Antibody Fv variants against a peptide maturation system acyl carrier-related protein

Target, the peptide maturation system acyl carrier-related protein from Eubacteriales (residues written without a prefix): MEQEKKLESIFEKYTNICFDDMDNRFKNIPLLDTELNIRPIILMLVLLDIESQYSIKLSRSKVINGEFSTFNSILKMIEEN

Starting Fv (heavy chain H: and light chain L:, each numbered sequentially): VH: EVQLVQSGAEVKKPGESLKISCKGSGYTSTLFSIGWVRQMPGKGLEWMGMIFLGFSLTRYSPSFQGQVTISADKSITTAYLQWSSLKASDTAMYYCARKSYLRDELGKMPWGQGTLVTVSS VL: DIVMTQTPLSSPVTLGQPASISCRSSQSLVKYKGDSLLSWLQQRPGQPPRLLIYKASNRGSGVPDRFSGSGAGTDFTLKISRVEAEDVGVYYCMQYFQGPYTFGGGTKVEIK

The two are predicted to dock like this:
């Protein structure tokens, strides 16, 4: 819950999208889906702020291999680190 | 400007089906939900559920789960509220409202004009 | 479900005088970093509800500055600094912190 709420605030900061109280099924939609309209450079900024705010390093091979693709998949990466 | 226009008033008998609509206009994004709110005569507001229009994902209040069906037609930006078998206790005003998930739209919540549903013998 | 309790049930007010409406939630509505997910709605006679305040203290689009919201956590207040004839109606608080969304019972503001 606390980790999820922090991630919501990071996304709101960079994407203009409020994931607060969204249905969990929506948090599994690919962030690059045209309906979400998130540009890749913005996701890179999100990645850097996640590493700063959670004091972690996310595996670059996992990021490149598609695990950094949805709100929930990113939350899982954070929780497993 | 986003506007929501609801279908007209209905007079029905118990046991009949009904589908009412909420048509939106002025949208530039599908990152929003249409919620349905019931107001029984002389009473307050009750949240029934919502549909996330862009992906047709529904969420119901537990009190209304299984009692109504919420659906949408994205191609005409219209949400629906449907009963398979009306009861006299369904007599109420029904409103739709739009909740945006975009930060710069949080200060806007358009409401439809309401649909009065009367169910009596 | 989060229970929302409004007081008073009725608030008769002299034109030009202030009105104050209270709302209490059965649990905290604070999200991460301190925002409280509470809205105030106005329903004039015969009309649909209208958003007045979101996130406890932010005025909705087109809402006059005589309306203000305050409070956090579980205790919230809507104030009308100078009541006008057009402010007659029923005011509701609504939480959108978690589903199902829930409303207070309403406060009727009327001119005495």
């Amino acid at each position: 819950m606390e980790q999820e709420k922090k991630l919501e605030s990071i996304f709101e900061k960079y994407t203009n999208i409020c994931f607060d109280d969204m249905d969990n099924r929506f948090k599994n939609i690919p962030l690059l889906d045209t309906e979400l309209n998130i540009r890749p450079i913005i996701l890179m900024l999100v990645l850097l702020d996640i590493e700063s705010q959670y004091s972690i390093k996310l595996s670059r091979s996992k990021v490149i291999n598609g695990e950094f693709s949805t709100f929930n998949s990113i939350l899982k990466m954070i929780e497993e680190n | 400007e986003v506007q929501l226009v609801q279908s007209g008033a209905e007079v029905k008998k118990p046991g009949e089906s009904l589908k009412i609509s909420c048509k939106g206009s002025g949208y530039t994004s599908t990152l929003f939900s249409i919620g349905w709110v019931r107001q029984m005569p002389g009473k307050g507001l009750e949240w029934m559920g919502m549909i996330f229009l862009g992906f047709s994902l529904t969420r119901y209040s537990p009190s209304f789960q299984g009692q109504v069906t919420i659906s949408a037609d994205k191609s005409i930006t219209t949400a629906y509220l449907q009963w398979s078998s009306l009861k006299a206790s369904d007599t109420a005003m029904y409103y739709c409202a739009r909740k945006s998930y975009l930060r710069d739209e949080l200060g806007k919540m358009p409401w439809g004009q309401g649909t009065l549903v009367t169910v009596s013998s | 479900d989060i229970v929302m309790t409004q007081t008073p049930l009725s608030s008769p007010v002299t034109l030009g005088q202030p009105a104050s409406i209270s709302c209490r939630s059965s649990q905290s509505l604070v999200k991460y970093k301190g925002d409280s997910l509470l809205s105030w709605l106005q329903q004039r006679p015969g009309q649909p509800p209208r958003l007045l305040i979101y996130k406890a203290s932010n005025r909705g689009s087109g809402v006059p500055d005589r309306f203000s919201g305050s409070g956090a956590g579980t205790d919230f207040t809507l104030k009308i600094s100078r009541v006008e004839a057009e402010d007659v109606g029923v005011y509701y608080c609504m939480q959108y912190f978690q589903g199902p969304y829930t409303f207070g019972g309403g406060t009727k503001v009327e001119i005495k």

All structures and effects on binding described here are computed predictions, not measurements.

Candidate 1. H:L31→H together with H:R103→V gives far lower predicted affinity than the parent, which here is the starting Fv. In the parent, H:L31 rests against nonpolar I17, F26 and L36, while H:R103 forms a salt bridge with E12 and backbone hydrogen bonds with N16. The candidate cannot be placed reliably on the target, so its contacts are unknown. A polar histidine may suit the nonpolar patch poorly, but the effects of the edits cannot be separated. Neither is kept.

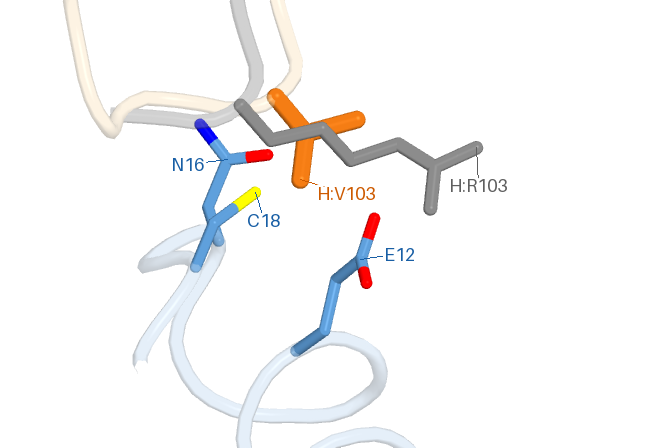
H:R103→V beside target E12, N16 and C18, with the old side chain in gray, the new one in orange and target residues in blue. Dashes in these pictures mark polar contacts in a single prediction; the text counts only contacts that most of the models share.

Candidate 2. With H:R103→L, predicted binding is unchanged. Leucine gives up the E12 salt bridge but keeps the backbone hydrogen bonds to N16 and extends its packing to I17 and C18, while H:L106 loses contact with C18. The salt bridge appears dispensable when these other contacts hold. The parent stays.

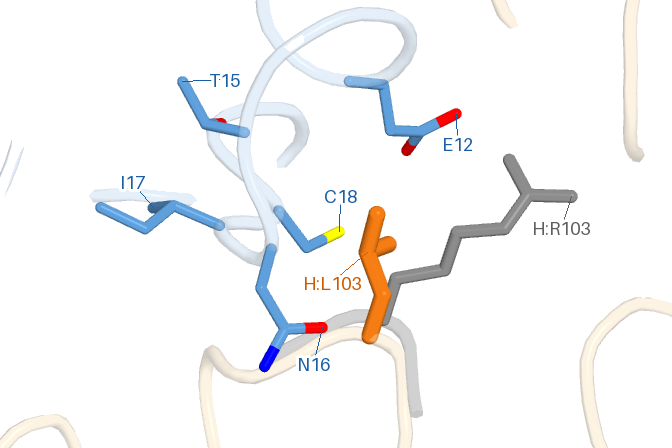
H:R103→L with target E12, N16, I17 and C18.

Candidate 3. H:L57→Y and H:Y101→W leave predicted affinity about the same. H:Y57 retains the contacts with R25 and F26 and adds a hydrogen bond to D23. H:W101 preserves the backbone pairing with C18 and the contact with M22, and its larger ring also reaches F26. Both sites accommodate bigger aromatics without evident benefit, and the edits are dropped.

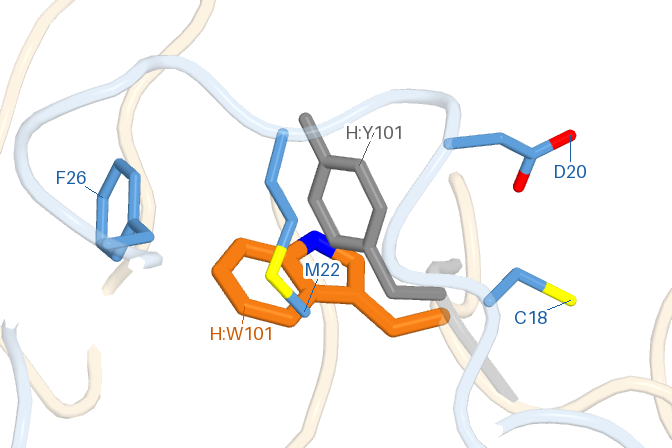
H:Y101→W with target C18, D20, M22 and F26.

Candidate 4. The Fv carrying H:Y101→D and H:D104→F is expected to be a much weaker binder. The parent's H:Y101 lies against M22 and pairs with the C18 backbone, and H:D104 hydrogen-bonds to N16. No dependable model of the new complex emerges. Placing a carboxylate beside methionine could be costly, as could taking a polar partner away from N16, but neither edit is tested alone. The parent is retained.

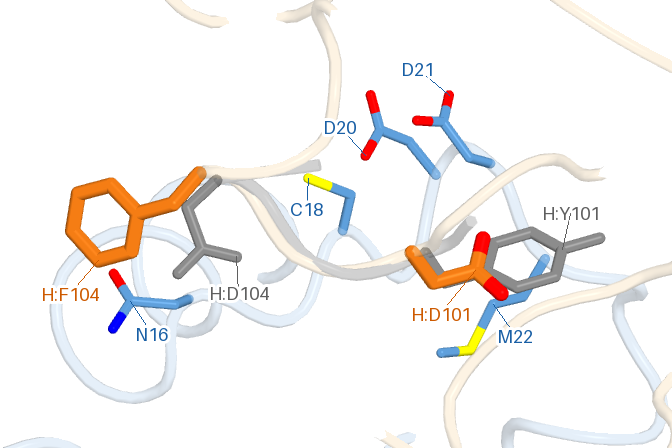
H:Y101→D and H:D104→F with target N16, C18, D20, D21 and M22.

Candidate 5. After H:L57→F and H:T58→V, predicted binding is essentially unchanged. Phenylalanine adds I29 to the existing contacts with R25 and F26. The backbone hydrogen bond from H:T58 to R25 disappears, and valine only grazes that residue. A small gain and a small loss may cancel, or both may matter little. Neither edit goes forward.

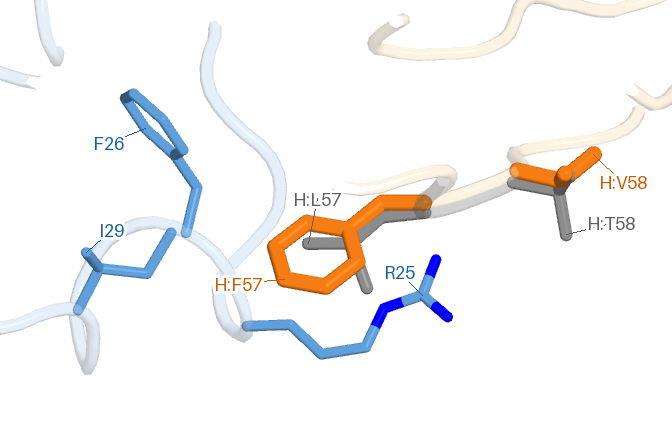
H:L57→F and H:T58→V near target R25, F26 and I29.

Candidate 6. Combining H:L102→I with H:R103→A yields predicted affinity similar to the parent's. Either side chain at H:102 only brushes N16 and I17. H:A103 loses the salt bridge, yet still touches E12 and N16 and pairs with the N16 backbone. As in candidate 2, the main chain at H:103 seems more important than the charge. The parent stands.

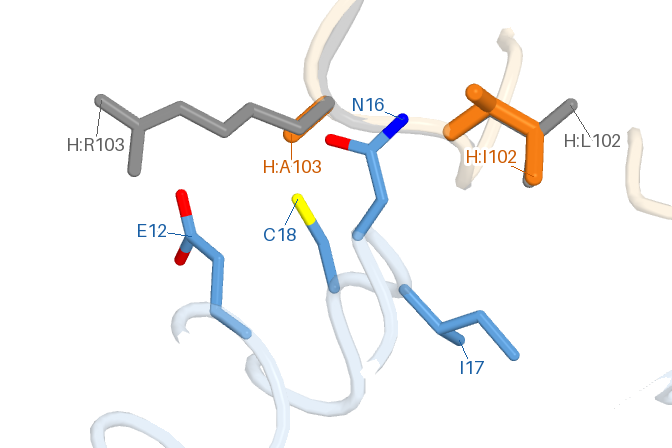
H:L102→I and H:R103→A with target E12, N16, I17 and C18.

Candidate 7. H:R59→N makes no appreciable difference to predicted binding. Arginine forms a salt bridge with D21 and a hydrogen bond to its backbone, whereas the shorter asparagine makes only marginal contact with D23 and R25. The lost interactions may be worth little because water competes for such polar groups. The edit is not kept.

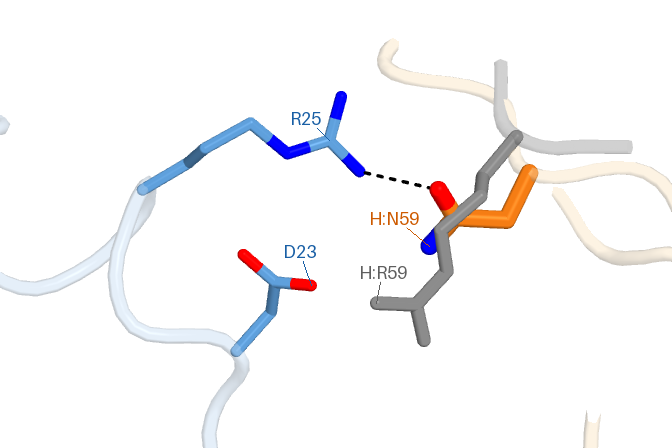
H:R59→N near target D23 and R25, with the parent overlaid on the candidate's pose.

Candidate 8. With L:Y32→F and L:Y101→L, predicted affinity stays level. The ring at L:32 shifts from K5 and K6 to K5, E8 and D20. Leucine at L:101 loses the hydrogen bond to D21 and finds no lasting replacement. Elsewhere, H:L57 trades R25 for I29, and L:K31 loses its salt bridge with D20. Neither tyrosine hydroxyl looks essential, and the parent remains.

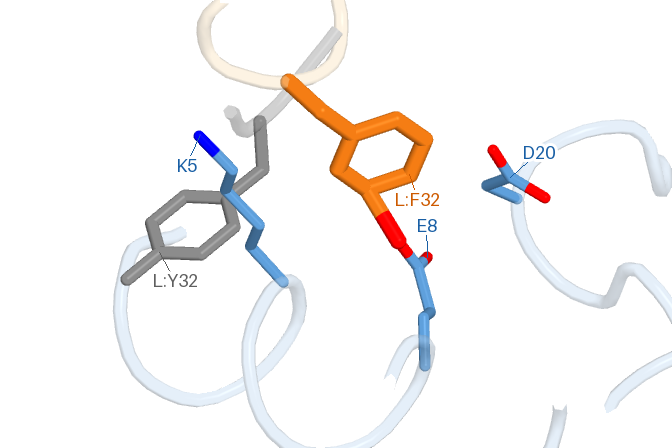
L:Y32→F near target K5, E8 and D20, with the parent overlaid on the candidate's pose.

Candidate 9. L:Y32→N gives higher predicted affinity. Tyrosine lies against K5 and K6, while asparagine stays on K5 and adds a backbone hydrogen bond with it. L:K33 gains a salt bridge with E12, H:L102 meets I17 and H:F55 meets L36, although the bridge from L:K31 to D20 is lost. The smaller polar residue may let the Fv settle more favorably across the site. This candidate becomes the parent.

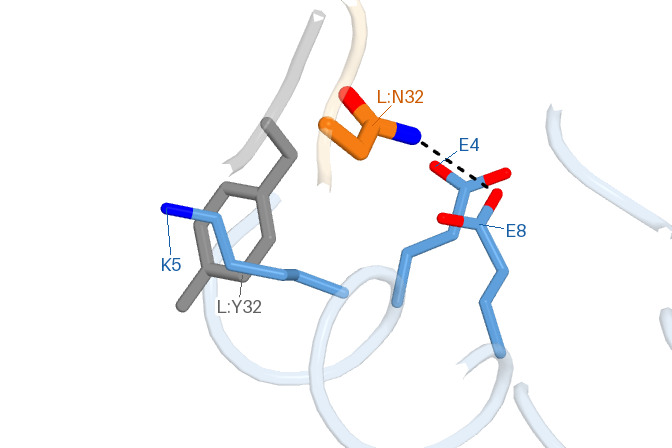
L:Y32→N near target E4, K5 and E8, with the previous design overlaid on the candidate's pose.

Candidate 10. H:L106→H plus L:N32→D leaves predicted binding unchanged. In this parent H:L106 only skims C18 and D21, whereas histidine sits against C18 and hydrogen-bonds to D21. L:D32 keeps the K5 contacts but brings a negative charge close to E8. That repulsion may offset the histidine's new contacts. Both edits are set aside.

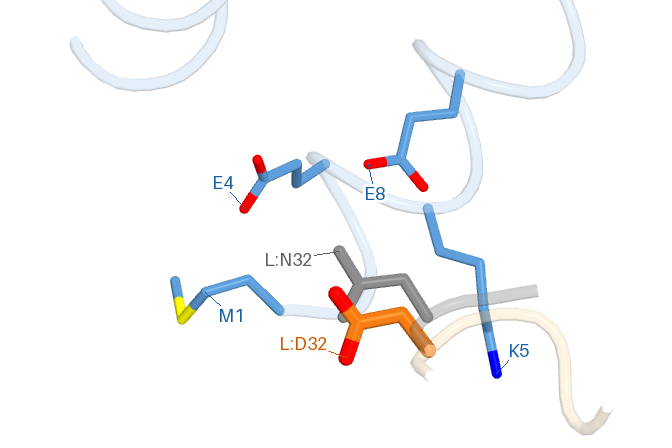
L:N32→D with target M1, E4, K5 and E8.

Candidate 11. With H:G54→P, the Fv is expected to be a stronger binder. Glycine hardly reaches E35, while the proline ring rests on L36. Nearby, H:L31 gains contact with M22, H:M50 with F26 and H:F52 with I29. H:T30 loses a hydrogen bond to E35, and H:F55 no longer packs against E35 or L36. Proline adds nonpolar surface and restricts the backbone, which may shape the loop to fit the hydrophobic patch. The edit joins L:Y32→N in the parent.

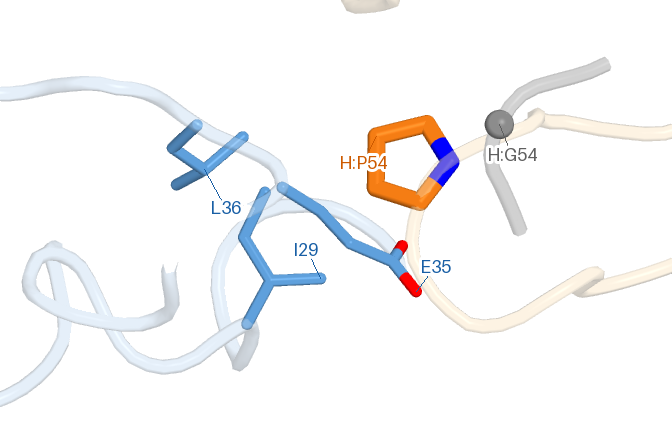
H:G54→P with target I29, E35 and L36.

Candidate 12. L:K33→D reduces predicted binding. Lysine forms a salt bridge with E12 and lies against D20, with which it makes a backbone hydrogen bond. Aspartate loses both bonds and sets its own negative charge beside D20. Charge reversal in this acidic region is the likely cost, and a new contact between H:K99 and D21 does not make up for it. L:K33 stays.

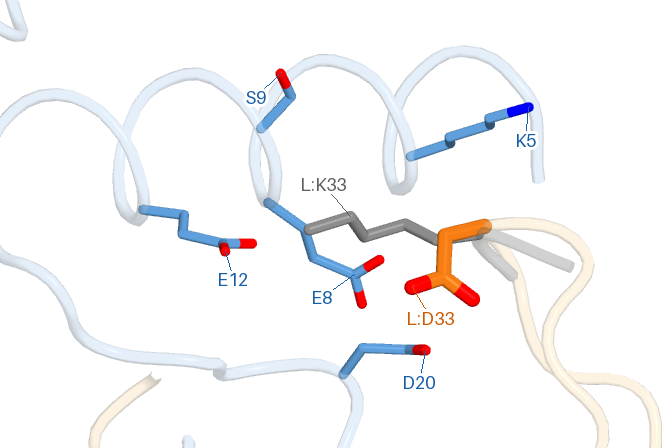
L:K33→D with target K5, E8, S9, E12 and D20.

Candidate 13. For H:T30→H, predicted affinity is about equal to the parent's. Threonine hydrogen-bonds to the E35 backbone, while histidine makes only glancing contact with E35. H:F52 also loses M22, and H:F55 loses its D33 contact and its backbone hydrogen bond with E35. The contacts do not explain why these losses cost so little. The edit is dropped.

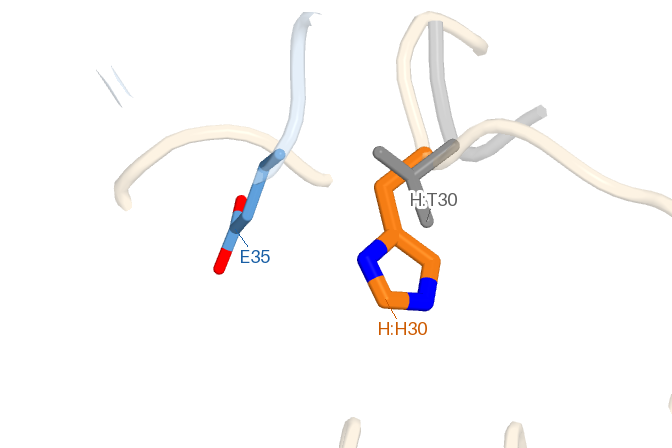
H:T30→H beside target E35.

Candidate 14. H:L31→V leaves predicted binding where it was. The shorter valine still covers I17 and L36 but no longer reaches M22. H:P54 picks up E35 and H:R59 picks up D23, while H:F55 leaves D33. A smaller aliphatic side chain seems sufficient here, though the parent keeps leucine.

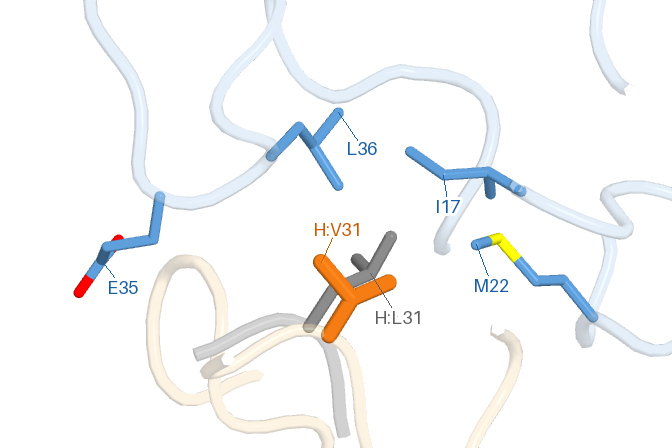
H:L31→V with target I17, M22, E35 and L36.

Candidate 15. With H:L57→I, predicted affinity is again unchanged. Both isomers lie against F26. Together with the tyrosine and phenylalanine of candidates 3 and 5, this suggests that H:57 accepts hydrophobic side chains of several shapes. The parent is retained.

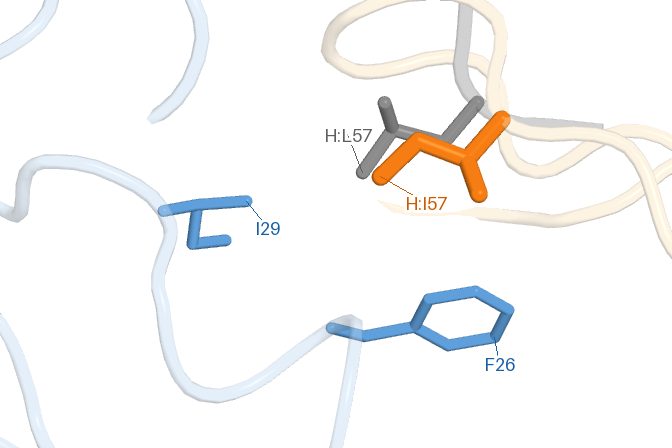
H:L57→I beside target F26 and I29.

Candidate 16. H:F52→I gives much lower predicted affinity. The phenyl ring spans M22, F26 and I29, whereas isoleucine reaches only F26. H:M50 also loses F26, and H:T30 loses its hydrogen bond to the E35 backbone. H:F55 moves from P30 to F26 and E35, and H:P54 gains E35, without compensating. The broad, flat ring probably fills this patch and supports its neighbors in a way that a branched side chain cannot. H:F52 stays.

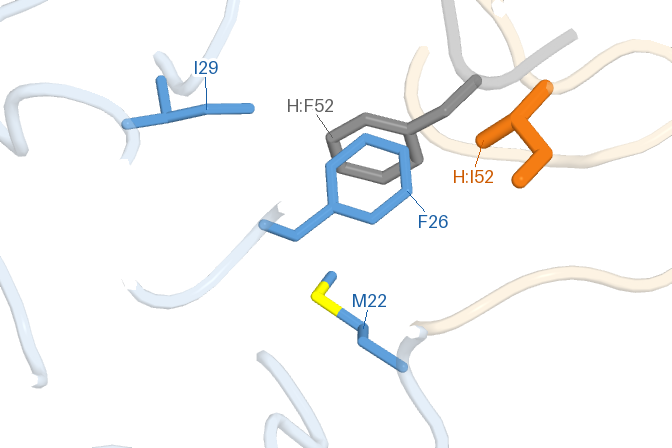
H:F52→I with target M22, F26 and I29.

Candidate 17. Pairing H:L31→V with H:F55→G improves predicted binding. H:V31 again holds I17 and L36 and gives up M22. Glycine removes the ring's contacts with I29, P30 and D33 but keeps the backbone hydrogen bond to E35, while H:L57 gains I29 and H:P54 gains E35. Since H:L31→V alone is neutral on this parent, the gain points to H:F55→G, by itself or in concert with valine. Less bulk and more backbone freedom may help the neighboring residues settle onto the target. Both edits are kept.

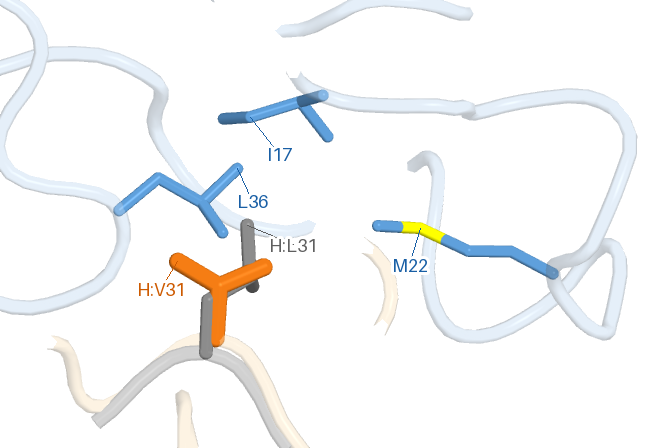
H:L31→V with target I17, M22 and L36.

Candidate 17 is the best design overall. It carries H:L31→V, H:G54→P, H:F55→G and L:Y32→N, its modelled interface is confident, and its predicted affinity is far higher than that of the starting Fv.

Final Fv: VH: EVQLVQSGAEVKKPGESLKISCKGSGYTSTVFSIGWVRQMPGKGLEWMGMIFLPGSLTRYSPSFQGQVTISADKSITTAYLQWSSLKASDTAMYYCARKSYLRDELGKMPWGQGTLVTVSS VL: DIVMTQTPLSSPVTLGQPASISCRSSQSLVKNKGDSLLSWLQQRPGQPPRLLIYKASNRGSGVPDRFSGSGAGTDFTLKISRVEAEDVGVYYCMQYFQGPYTFGGGTKVEIK

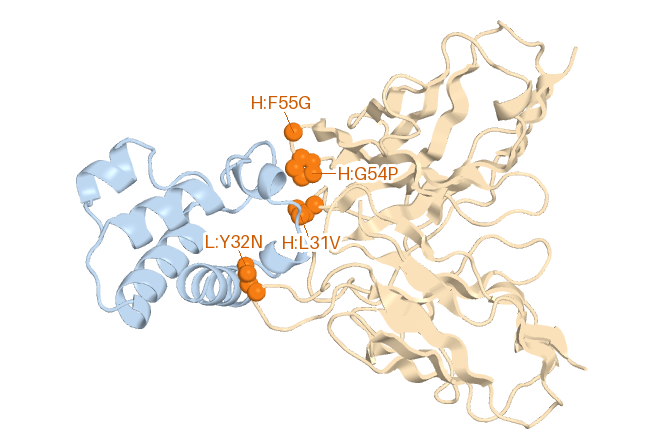
The whole final complex, with the target in pale blue, the binder in pale orange and side chains that differ from the start as orange spheres.

Against this target, the predictions favor a closely fitted nonpolar surface over I17, M22, F26, I29 and L36. The clearest side-chain preference is for the aromatic ring at H:52, flanked by H:M50, leucine or valine at H:31, and a hydrophobic residue at the permissive H:57. Proline at H:54 followed by glycine at H:55 suits the edge at E35 and L36, where H:K74 also supplies a salt bridge. Fit appears to matter more than bulk.

Along N16 to C18, the predictions favor preserving the backbone hydrogen bonds from H:101 and H:103. Tyrosine or tryptophan serves at H:101, and arginine, leucine or alanine at H:103. Facing the acidic E4, E8, E12 and D20, they favor a small, neutral polar residue at L:32, where the final asparagine hydrogen-bonds to E4 and E8, and lysine at L:33.

The predictions argue against aspartate at L:33 and against replacing the H:52 ring with isoleucine. They also strongly disfavor H:L31→H with H:R103→V, and H:Y101→D with H:D104→F, although those penalties can be assigned only to the pairs.